The starting design was an antibody Fv directed at an OmpA-like domain-containing protein from an unclassified Halomonas. It sat across a helix and the neighbouring strands of the target, held mostly by its heavy chain. All structures and binding outcomes here were computed by a model, and none was measured in an experiment.

Target sequence: MLGAFEGDVSVEGHTDSIPIATARFPSNWELSSARAIAVLRYLAELGIDIERLRAVGYAETRPLESNDSAEGRAMNRRVELLLKQELGAR

Starting design: VH: DVQLKQSGPGLVQPSQSLSITCTVSGFPLRSYIFHWVRQSPGKGLEWLGVIISKEFVAYNAAFISRLTISKDNSKSQVFFKMNSLQANDTGIYYCGRDDFAMNIEYWGQGTSVTVSS VL: DIQMTQTTSSLSASLGDRVTISCRASQDISNFLNWYQQKPDGTVKLLIYYADSLESGVPSRFSGSGSGTDYSLTISNLEQEDIATYFCQQGLTIGLTFGGGTKLEIK

A model of the two together, with the target as the first chain:
């Protein structure tokens, strides 16, 4: 399983629109970035070359569903892996 | 809301295979990480593996030769298959969603598995 | 592997008591320590993450403390619903490892 994919991996974190302000996560920017970094660390421990990895936090700016309902907000809280071909565009 | 619902056979004969399906709802499966853990009388809670994505899966070294974890994002299902079961594989098997911190925030209800002699 | 030890396997207490459950890691885990509650029917839920952070929806009578290799879960004002087995777990590395559990009974 490890090493089957050779391209770059972008780890992209997202939140819902509910504001957060804790000591560890002053905003949804810190929260979404921390989620992405956590997943990146998993990939690095699996042996993925760290030069192939990046982590990006989007906060609440890229919703999948409406933030007006609890169901929509649950769909927005997520981490996505974007698998980029080694030969593809950047 | 978030639910992890497990199915699969409860009684397995020795040397047969165990298959468990964890069906999730309330969130997009593709965007989350899932662990499998079992609880046995002799060993307590034991981590079996994690699926980060269809491309990235890790297994406990003790199980890697006989365990496969996979998923179908379109069906919102995570799959667990373990071959060559023996009596000491008897226990309760759980799927669990990681909250992005190497923990398990939401657990399935568990699947009780008995390997008869 | 990082080994997690809960030396107390079972413990009895009275309603209203303050109870402390201990957990020790075989190496420094830098507060990557989680606590779980398993009810008698087998249902499991996360109580505490990152050593001392309370999971949403968990009553405030639960608290976590510790650092390095030594961690504790404290339940103040024990209630009937707290009858359960409590597990610690390290989340520092891939391969989550769990303590042996501490079964709490109300006398």
């Amino acid at each position: 399983m490890l090493g089957a994919f050779e391209g770059d991996v972008s780890v992209e974190g997202h939140t819902d629109s509910i504001p957060i302000a804790t000591a560890r996560f002053p905003s949804n920017w810190e929260l979404s970035s921390a989620r992405a970094i956590a997943v990146l660390r998993y990939l690095a421990e699996l042996g993925i070359d760290i030069e192939r990895l990046r982590a990006v936090g989007y906060a609440e700016t890229r919703p999948l569903e409406s933030n007006d309902s609890a169901e929509g907000r649950a769909m927005n809280r997520r981490v996505e892996l974007l698998l980029k071909q080694e030969l593809g565009a950047r | 809301d978030v639910q992890l619902k497990q199915s699969g056979p409860g009684l397995v004969q020795p040397s047969q295979s165990l298959s468990i399906t964890c069906t999730v709802s309330g969130f997009p499966l593709r965007s989350y990480i899932f662990h499998w853990v079992r609880q046995s009388p002799g060993k307590g809670l034991e981590w079996l593996g994690v699926i980060i994505s269809k491309e990235f899966v890790a297994y406990n070294a003790a199980f890697i030769s006989r365990l496969t974890i996979s998923k179908d994002n379109s069906k919102s299902q995570v799959f667990f298959k373990m071959n060559s079961l023996q009596a000491n594989d008897t226990g309760i098997y759980y799927c669990g969603r990681d909250d992005f911190a190497m923990n398990i925030e939401y657990w399935g209800q568990g699947t009780s598995v008995t390997v008869s002699s | 592997d990082i080994q997690m030890t809960q030396t107390t396997s079972s413990l009895s207490a009275s309603l209203g008591d303050r109870v402390t459950i201990s957990c020790r890691a075989s190496q420094d885990i830098s507060n990557f320590l989680n606590w779980y509650q398993q009810k008698p029917d087998g249902t499991v839920k996360l109580l505490i993450y990152y050593a001392d952070s309370l999971e949403s929806g968990v009553p405030s009578r639960f608290s976590g403390s510790g650092s390095g290799t030594d961690y504790s879960l404290t339940i103040s004002n024990l209630e009937q619903e707290d009858i359960a087995t409590y597990f610690c777990q390290q989340g520092l590395t891939i391969g989550l490892t769990f303590g042996g559990g501490t079964k709490l009974e109300i006398k």

H: and L: mark the binder's heavy and light chains, and residues without a prefix belong to the target. Numbering runs sequentially along each chain and follows no antibody scheme.

The target's Y42 lay among H:I33, H:I52, H:M102 and L:I94, with hydrogen bonds to H:H35 and H:D98. H:F56 covered the hydrophobic V9, L43 and I48, while H:F100 reached from R35 and V39 on the helix to R78 and V79 on a strand. Each candidate was made from the best design so far, the incumbent, and compared with it.

## Candidate 1: L:53

The mutation S to D at position L:53 was predicted to improve binding. The serine, in CDR-L2, had no stable contact, whereas the aspartate just reached the target's R24, suggesting a gain from pairing opposite charges. H:F56 also picked up L81. This candidate became the incumbent.

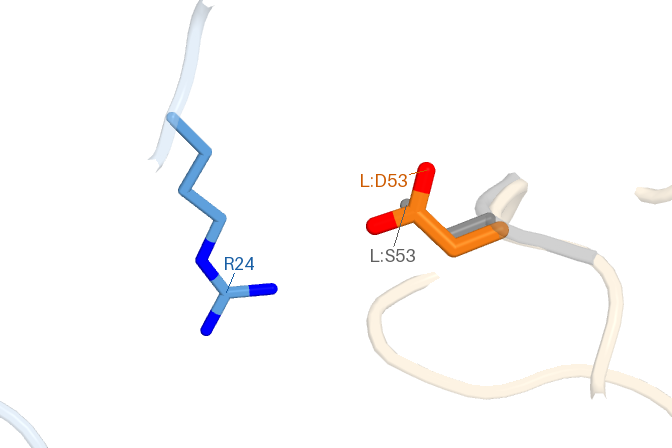
S to D at position L:53 beside target R24, with the old side chain gray, the new one orange and the target blue. Each close-up shows one of several predicted models, with close polar atoms joined by dashes; the text follows the consensus of the predictions, so the two can differ.

## Candidate 2: H:32 and L:93

Y to W at position H:32, together with T to I at position L:93, came out ahead in the prediction. The tryptophan kept the tyrosine's hydrogen bond to the R77 backbone and also packed against that residue. The isoleucine rested on E45, which the threonine had only grazed. Either added surface could have helped, and both mutations were carried forward.

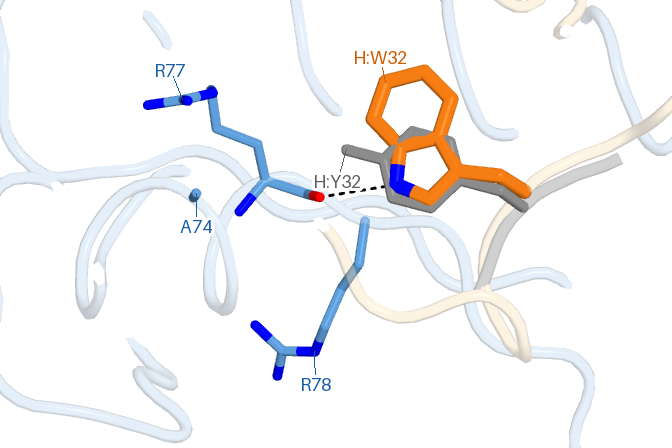
Y to W at position H:32, with target A74, R77 and R78.

## Candidate 3: H:100 and L:92

The calculation strongly disfavored F to I at position H:100 combined with L to I at position L:92. The phenylalanine had covered R35, V39 and V79, but isoleucine kept only R35. Packing of H:W32 on R77 and H:F56 on V9 also disappeared, although L:I92 gained a backbone hydrogen bond to R41. Removing the ring probably left a gap between helix and strand. Neither mutation was kept.

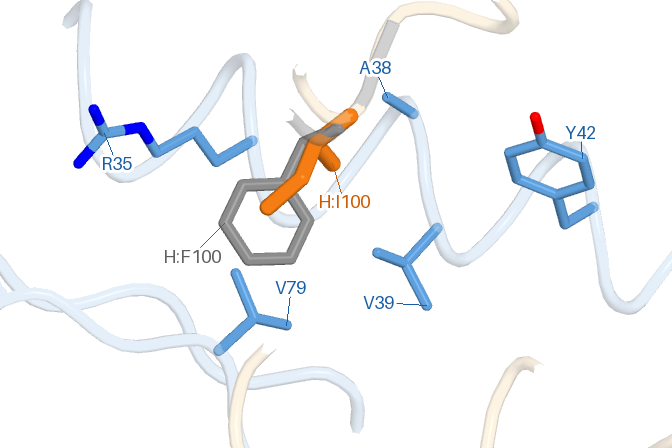
F to I at position H:100, with target R35, V39, Y42 and V79.

## Candidate 4: H:56 and H:101

With F to Y at position H:56 and A to M at position H:101, the design was predicted to bind worse and was set aside. The tyrosine traded V9 for L46, perhaps because its hydroxyl suited the nonpolar patch poorly. The methionine lacked the alanine's backbone hydrogen bond to Y42, and a backbone bond between H:E55 and G3 was lost too.

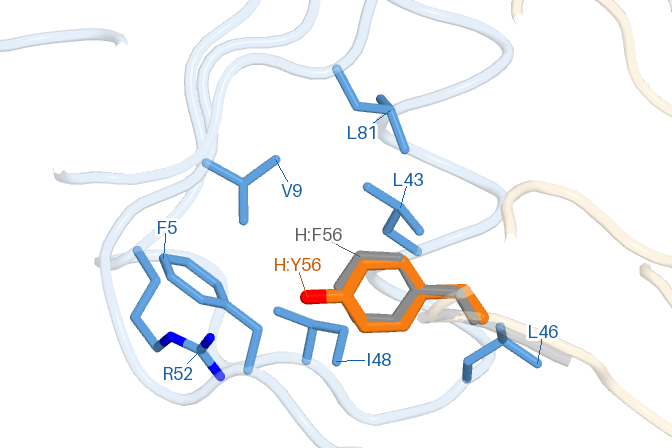
F to Y at position H:56, with target V9, L43, L46, I48 and L81.

## Candidate 5: H:28 and H:31

P to L at position H:28 and S to I at position H:31 made the design far less likely to bind, by the model. In the incumbent, the proline lay on M75, while the serine met R78 and hydrogen-bonded to V79, backbone to backbone. The candidate could not be placed reliably on the target, so it offered no new contacts to interpret. Both original residues stayed.

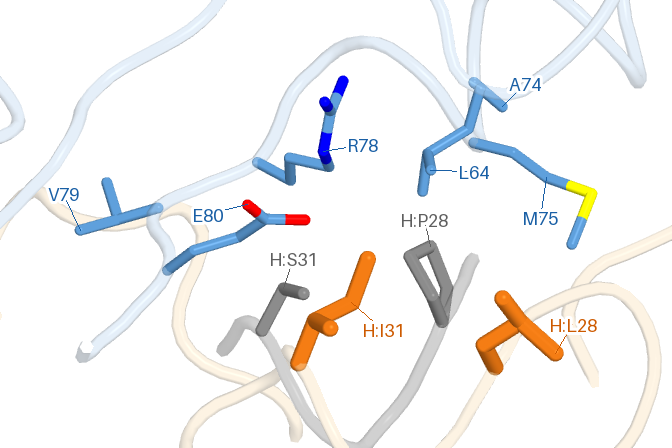
P to L at position H:28 and S to I at position H:31, with target M75, R78 and V79.

## Candidate 6: H:28 and H:57

Pairing P to T at position H:28 with V to T at position H:57 was predicted to impair binding, leaving the incumbent in place. H:T28 only brushed M75, where the proline had packed, and H:57 remained marginal near M1 and L2. The loss of proline's nonpolar, rigid ring was a plausible cause.

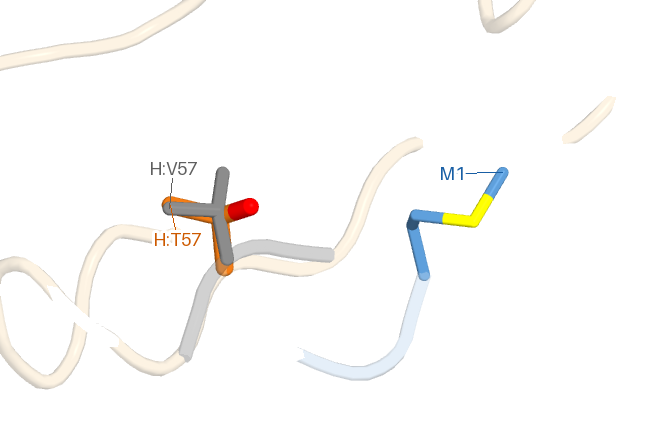
V to T at position H:57, with target M1.

## Candidate 7: H:31 and H:56

S to W at position H:31 plus F to T at position H:56 came out behind in the prediction and was dropped. The tryptophan spread over L64, R78 and E80 but gave up the backbone bond to V79. The small threonine merely skimmed the hydrophobic patch. H:E55 gained M1 but lost its bond to G3, while H:I33 lost V39 and H:I52 lost L43. The new packing apparently did not repay these losses.

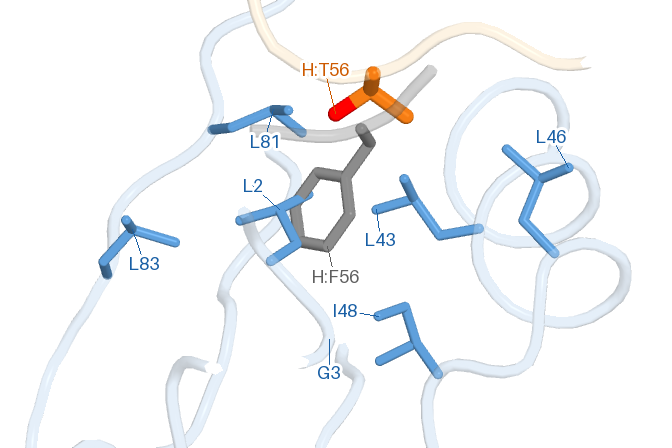
F to T at position H:56, with target L2, L43, L46, I48 and L81.

## Candidate 8: H:32 and L:93

W to R at position H:32, alongside I to V at position L:93, was disfavored by the calculation and discarded. The arginine still bonded to the R77 backbone but no longer packed there, and it brought a positive charge near R77 and R78, which may have repelled it. The valine stayed on E45, and H:F100 gained contact with R78.

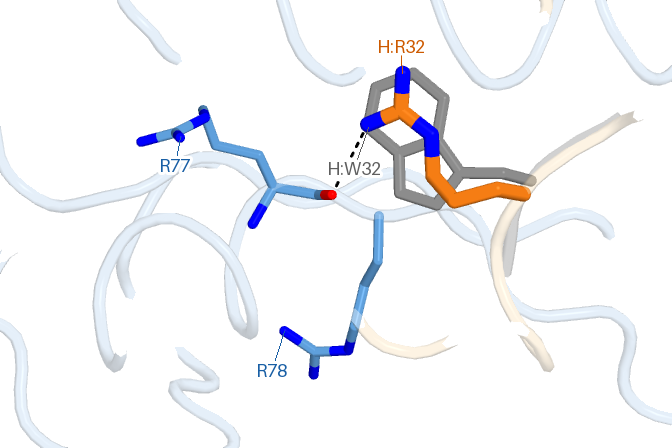
W to R at position H:32, with target R77 and R78.

## Candidate 9: H:59 and L:53

The candidate carrying Y to D at position H:59 and D to Y at position L:53 was predicted to bind worse. H:D59 lost the tyrosine's packing on M1. In the incumbent, L:D53 formed a salt bridge with R24, which a neutral tyrosine could not reproduce. Either loss could have mattered, and the incumbent stood.

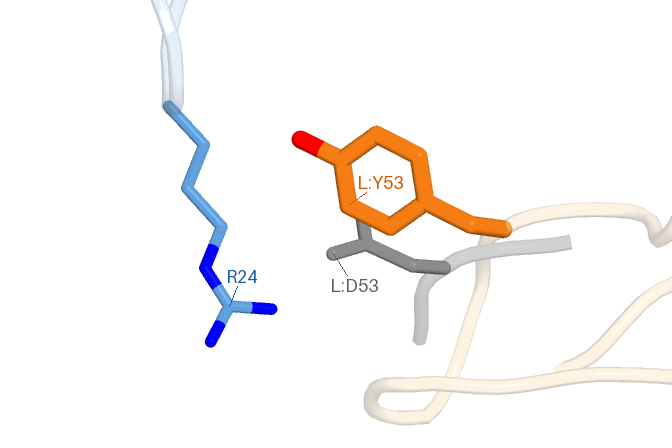
D to Y at position L:53, with target R24.

## Candidate 10: H:26

G to M at position H:26 left the design less likely to bind, by the model, so the glycine remained. It had only grazed A74, and the methionine found no lasting partner. These contacts explained little, though glycine may have allowed a backbone shape that CDR-H1 needed.

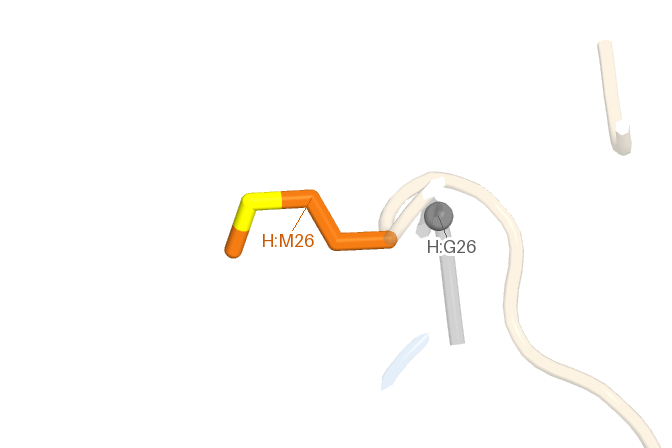
G to M at position H:26, with no target residue near enough to draw.

## Candidate 11: L:93

On its own, I to V at position L:93 came out about level in the prediction and did not displace the incumbent. The shorter side chain touched E45 more lightly, and the bond between H:E55 and G3 vanished, at little apparent cost. This pointed to the arginine at H:32 as the likelier problem in candidate 8.

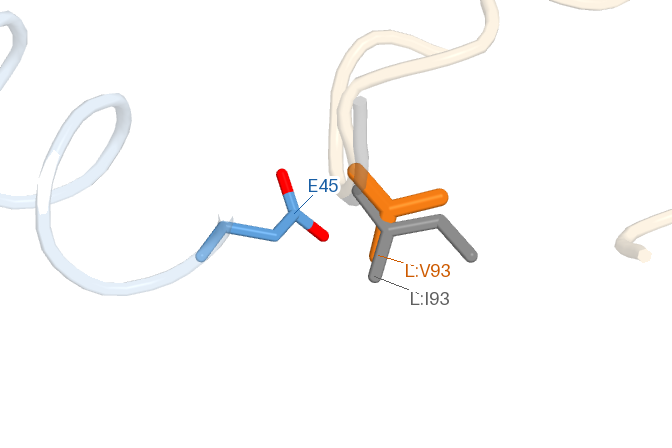
I to V at position L:93, with target E45.

## Candidate 12: H:33

I to L at position H:33 was predicted to impair binding and was not adopted. Both side chains packed against V39 and Y42, so the contacts did not account for the result. Isoleucine's branch close to the backbone may simply have fitted the space better.

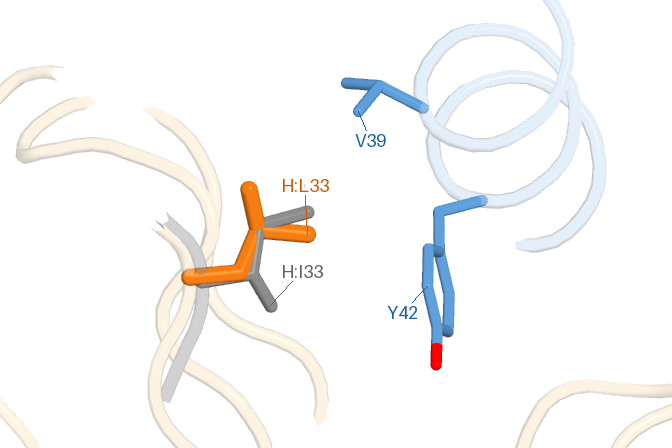
I to L at position H:33, with target V39 and Y42.

## Candidate 13: H:102 and L:94

M to I at position H:102 with I to F at position L:94 fell behind the incumbent in the prediction, and neither was retained. H:I102 still lay against Y42 but lacked the methionine's backbone hydrogen bond to it. L:F94 kept the same partners, Y42, E45 and L46. The missing bond or crowding by the ring could have been responsible.

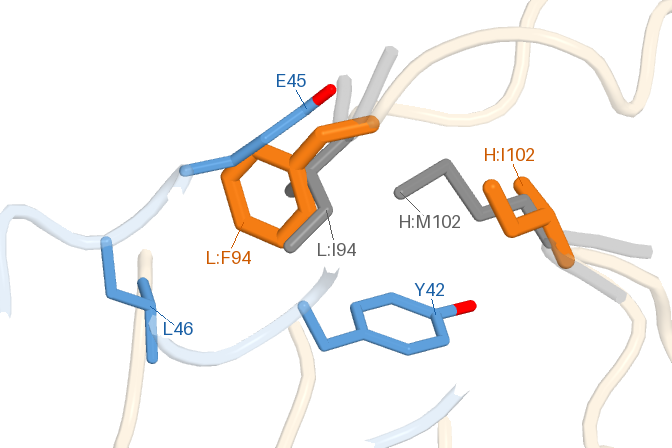
M to I at position H:102 and I to F at position L:94, with target Y42, E45 and L46.

## Candidate 14: H:102 and L:94

M to L at position H:102 with I to L at position L:94 was favored by the calculation and became the incumbent. H:L102 preserved both the packing and the backbone bond to Y42. L:L94 no longer packed against Y42 but held E45 and L46. With no contact added, the gain may have come from an easier fit around Y42, and neither leucine could be credited alone.

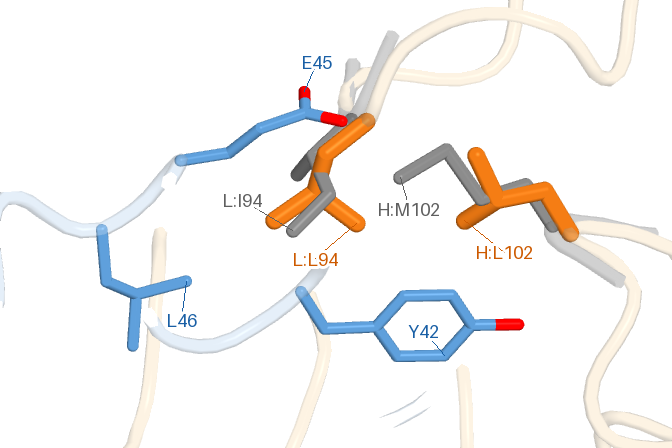
M to L at position H:102 and I to L at position L:94, with target Y42, E45 and L46.

## Candidate 15: H:27 and L:93

After F to A at position H:27 and I to V at position L:93, the design was predicted to bind far worse and was rejected. The contacts hardly explained this: H:27 lost a faint touch on M75, and L:93 grazed E45 either way. Since the valine had been neutral in candidate 11, the alanine was the likelier cause, perhaps because the phenylalanine had supported CDR-H1 from within.

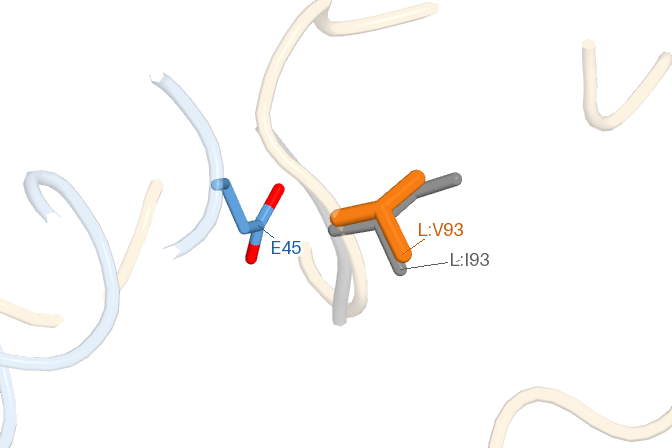
I to V at position L:93, beside target E45.

## What the target wanted

The best design was candidate 14, which was predicted to bind far better than the start and had a confidently modelled interface. Its mutated residues were H:W32, H:L102, L:D53, L:I93 and L:L94.

Final design: VH: DVQLKQSGPGLVQPSQSLSITCTVSGFPLRSWIFHWVRQSPGKGLEWLGVIISKEFVAYNAAFISRLTISKDNSKSQVFFKMNSLQANDTGIYYCGRDDFALNIEYWGQGTSVTVSS VL: DIQMTQTTSSLSASLGDRVTISCRASQDISNFLNWYQQKPDGTVKLLIYYADDLESGVPSRFSGSGSGTDYSLTISNLEQEDIATYFCQQGLILGLTFGGGTKLEIK

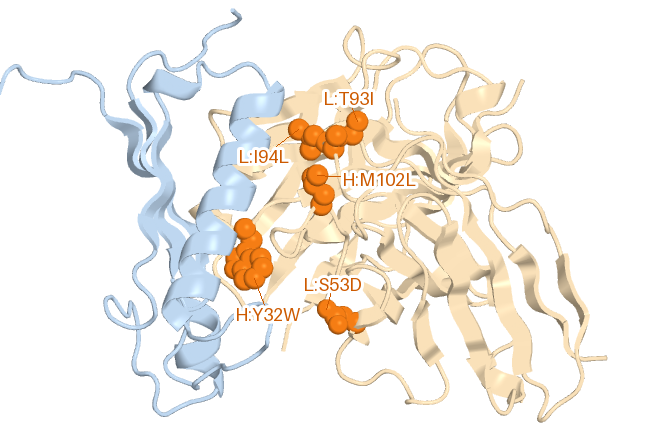
The final complex, with the target pale blue, the binder pale orange and the side chains that differ from the start as orange spheres.

The predictions favored a binder that surrounded Y42 with aliphatic side chains, H:I33 and H:L102, and with hydrogen bonds from H:D98, H:A101 and H:L102, while L:L94 covered nearby E45 and L46. They favored phenylalanines at H:56 and H:100 for the hydrophobic surfaces between helix and strands, a broad hydrogen-bonding ring at H:32 against R77, and an acidic residue at L:53 facing R24.

The calculation disfavored candidates that shrank those phenylalanines or added polarity at H:56, placed a positive charge at H:32, or gave up backbone bonds to Y42 or V79, although these lessons came from paired mutations. It also favored leaving H:G26, H:F27, H:P28 and H:I33 alone: in CDR-H1, neither a faint contact nor a conservative replacement meant that a mutation was harmless.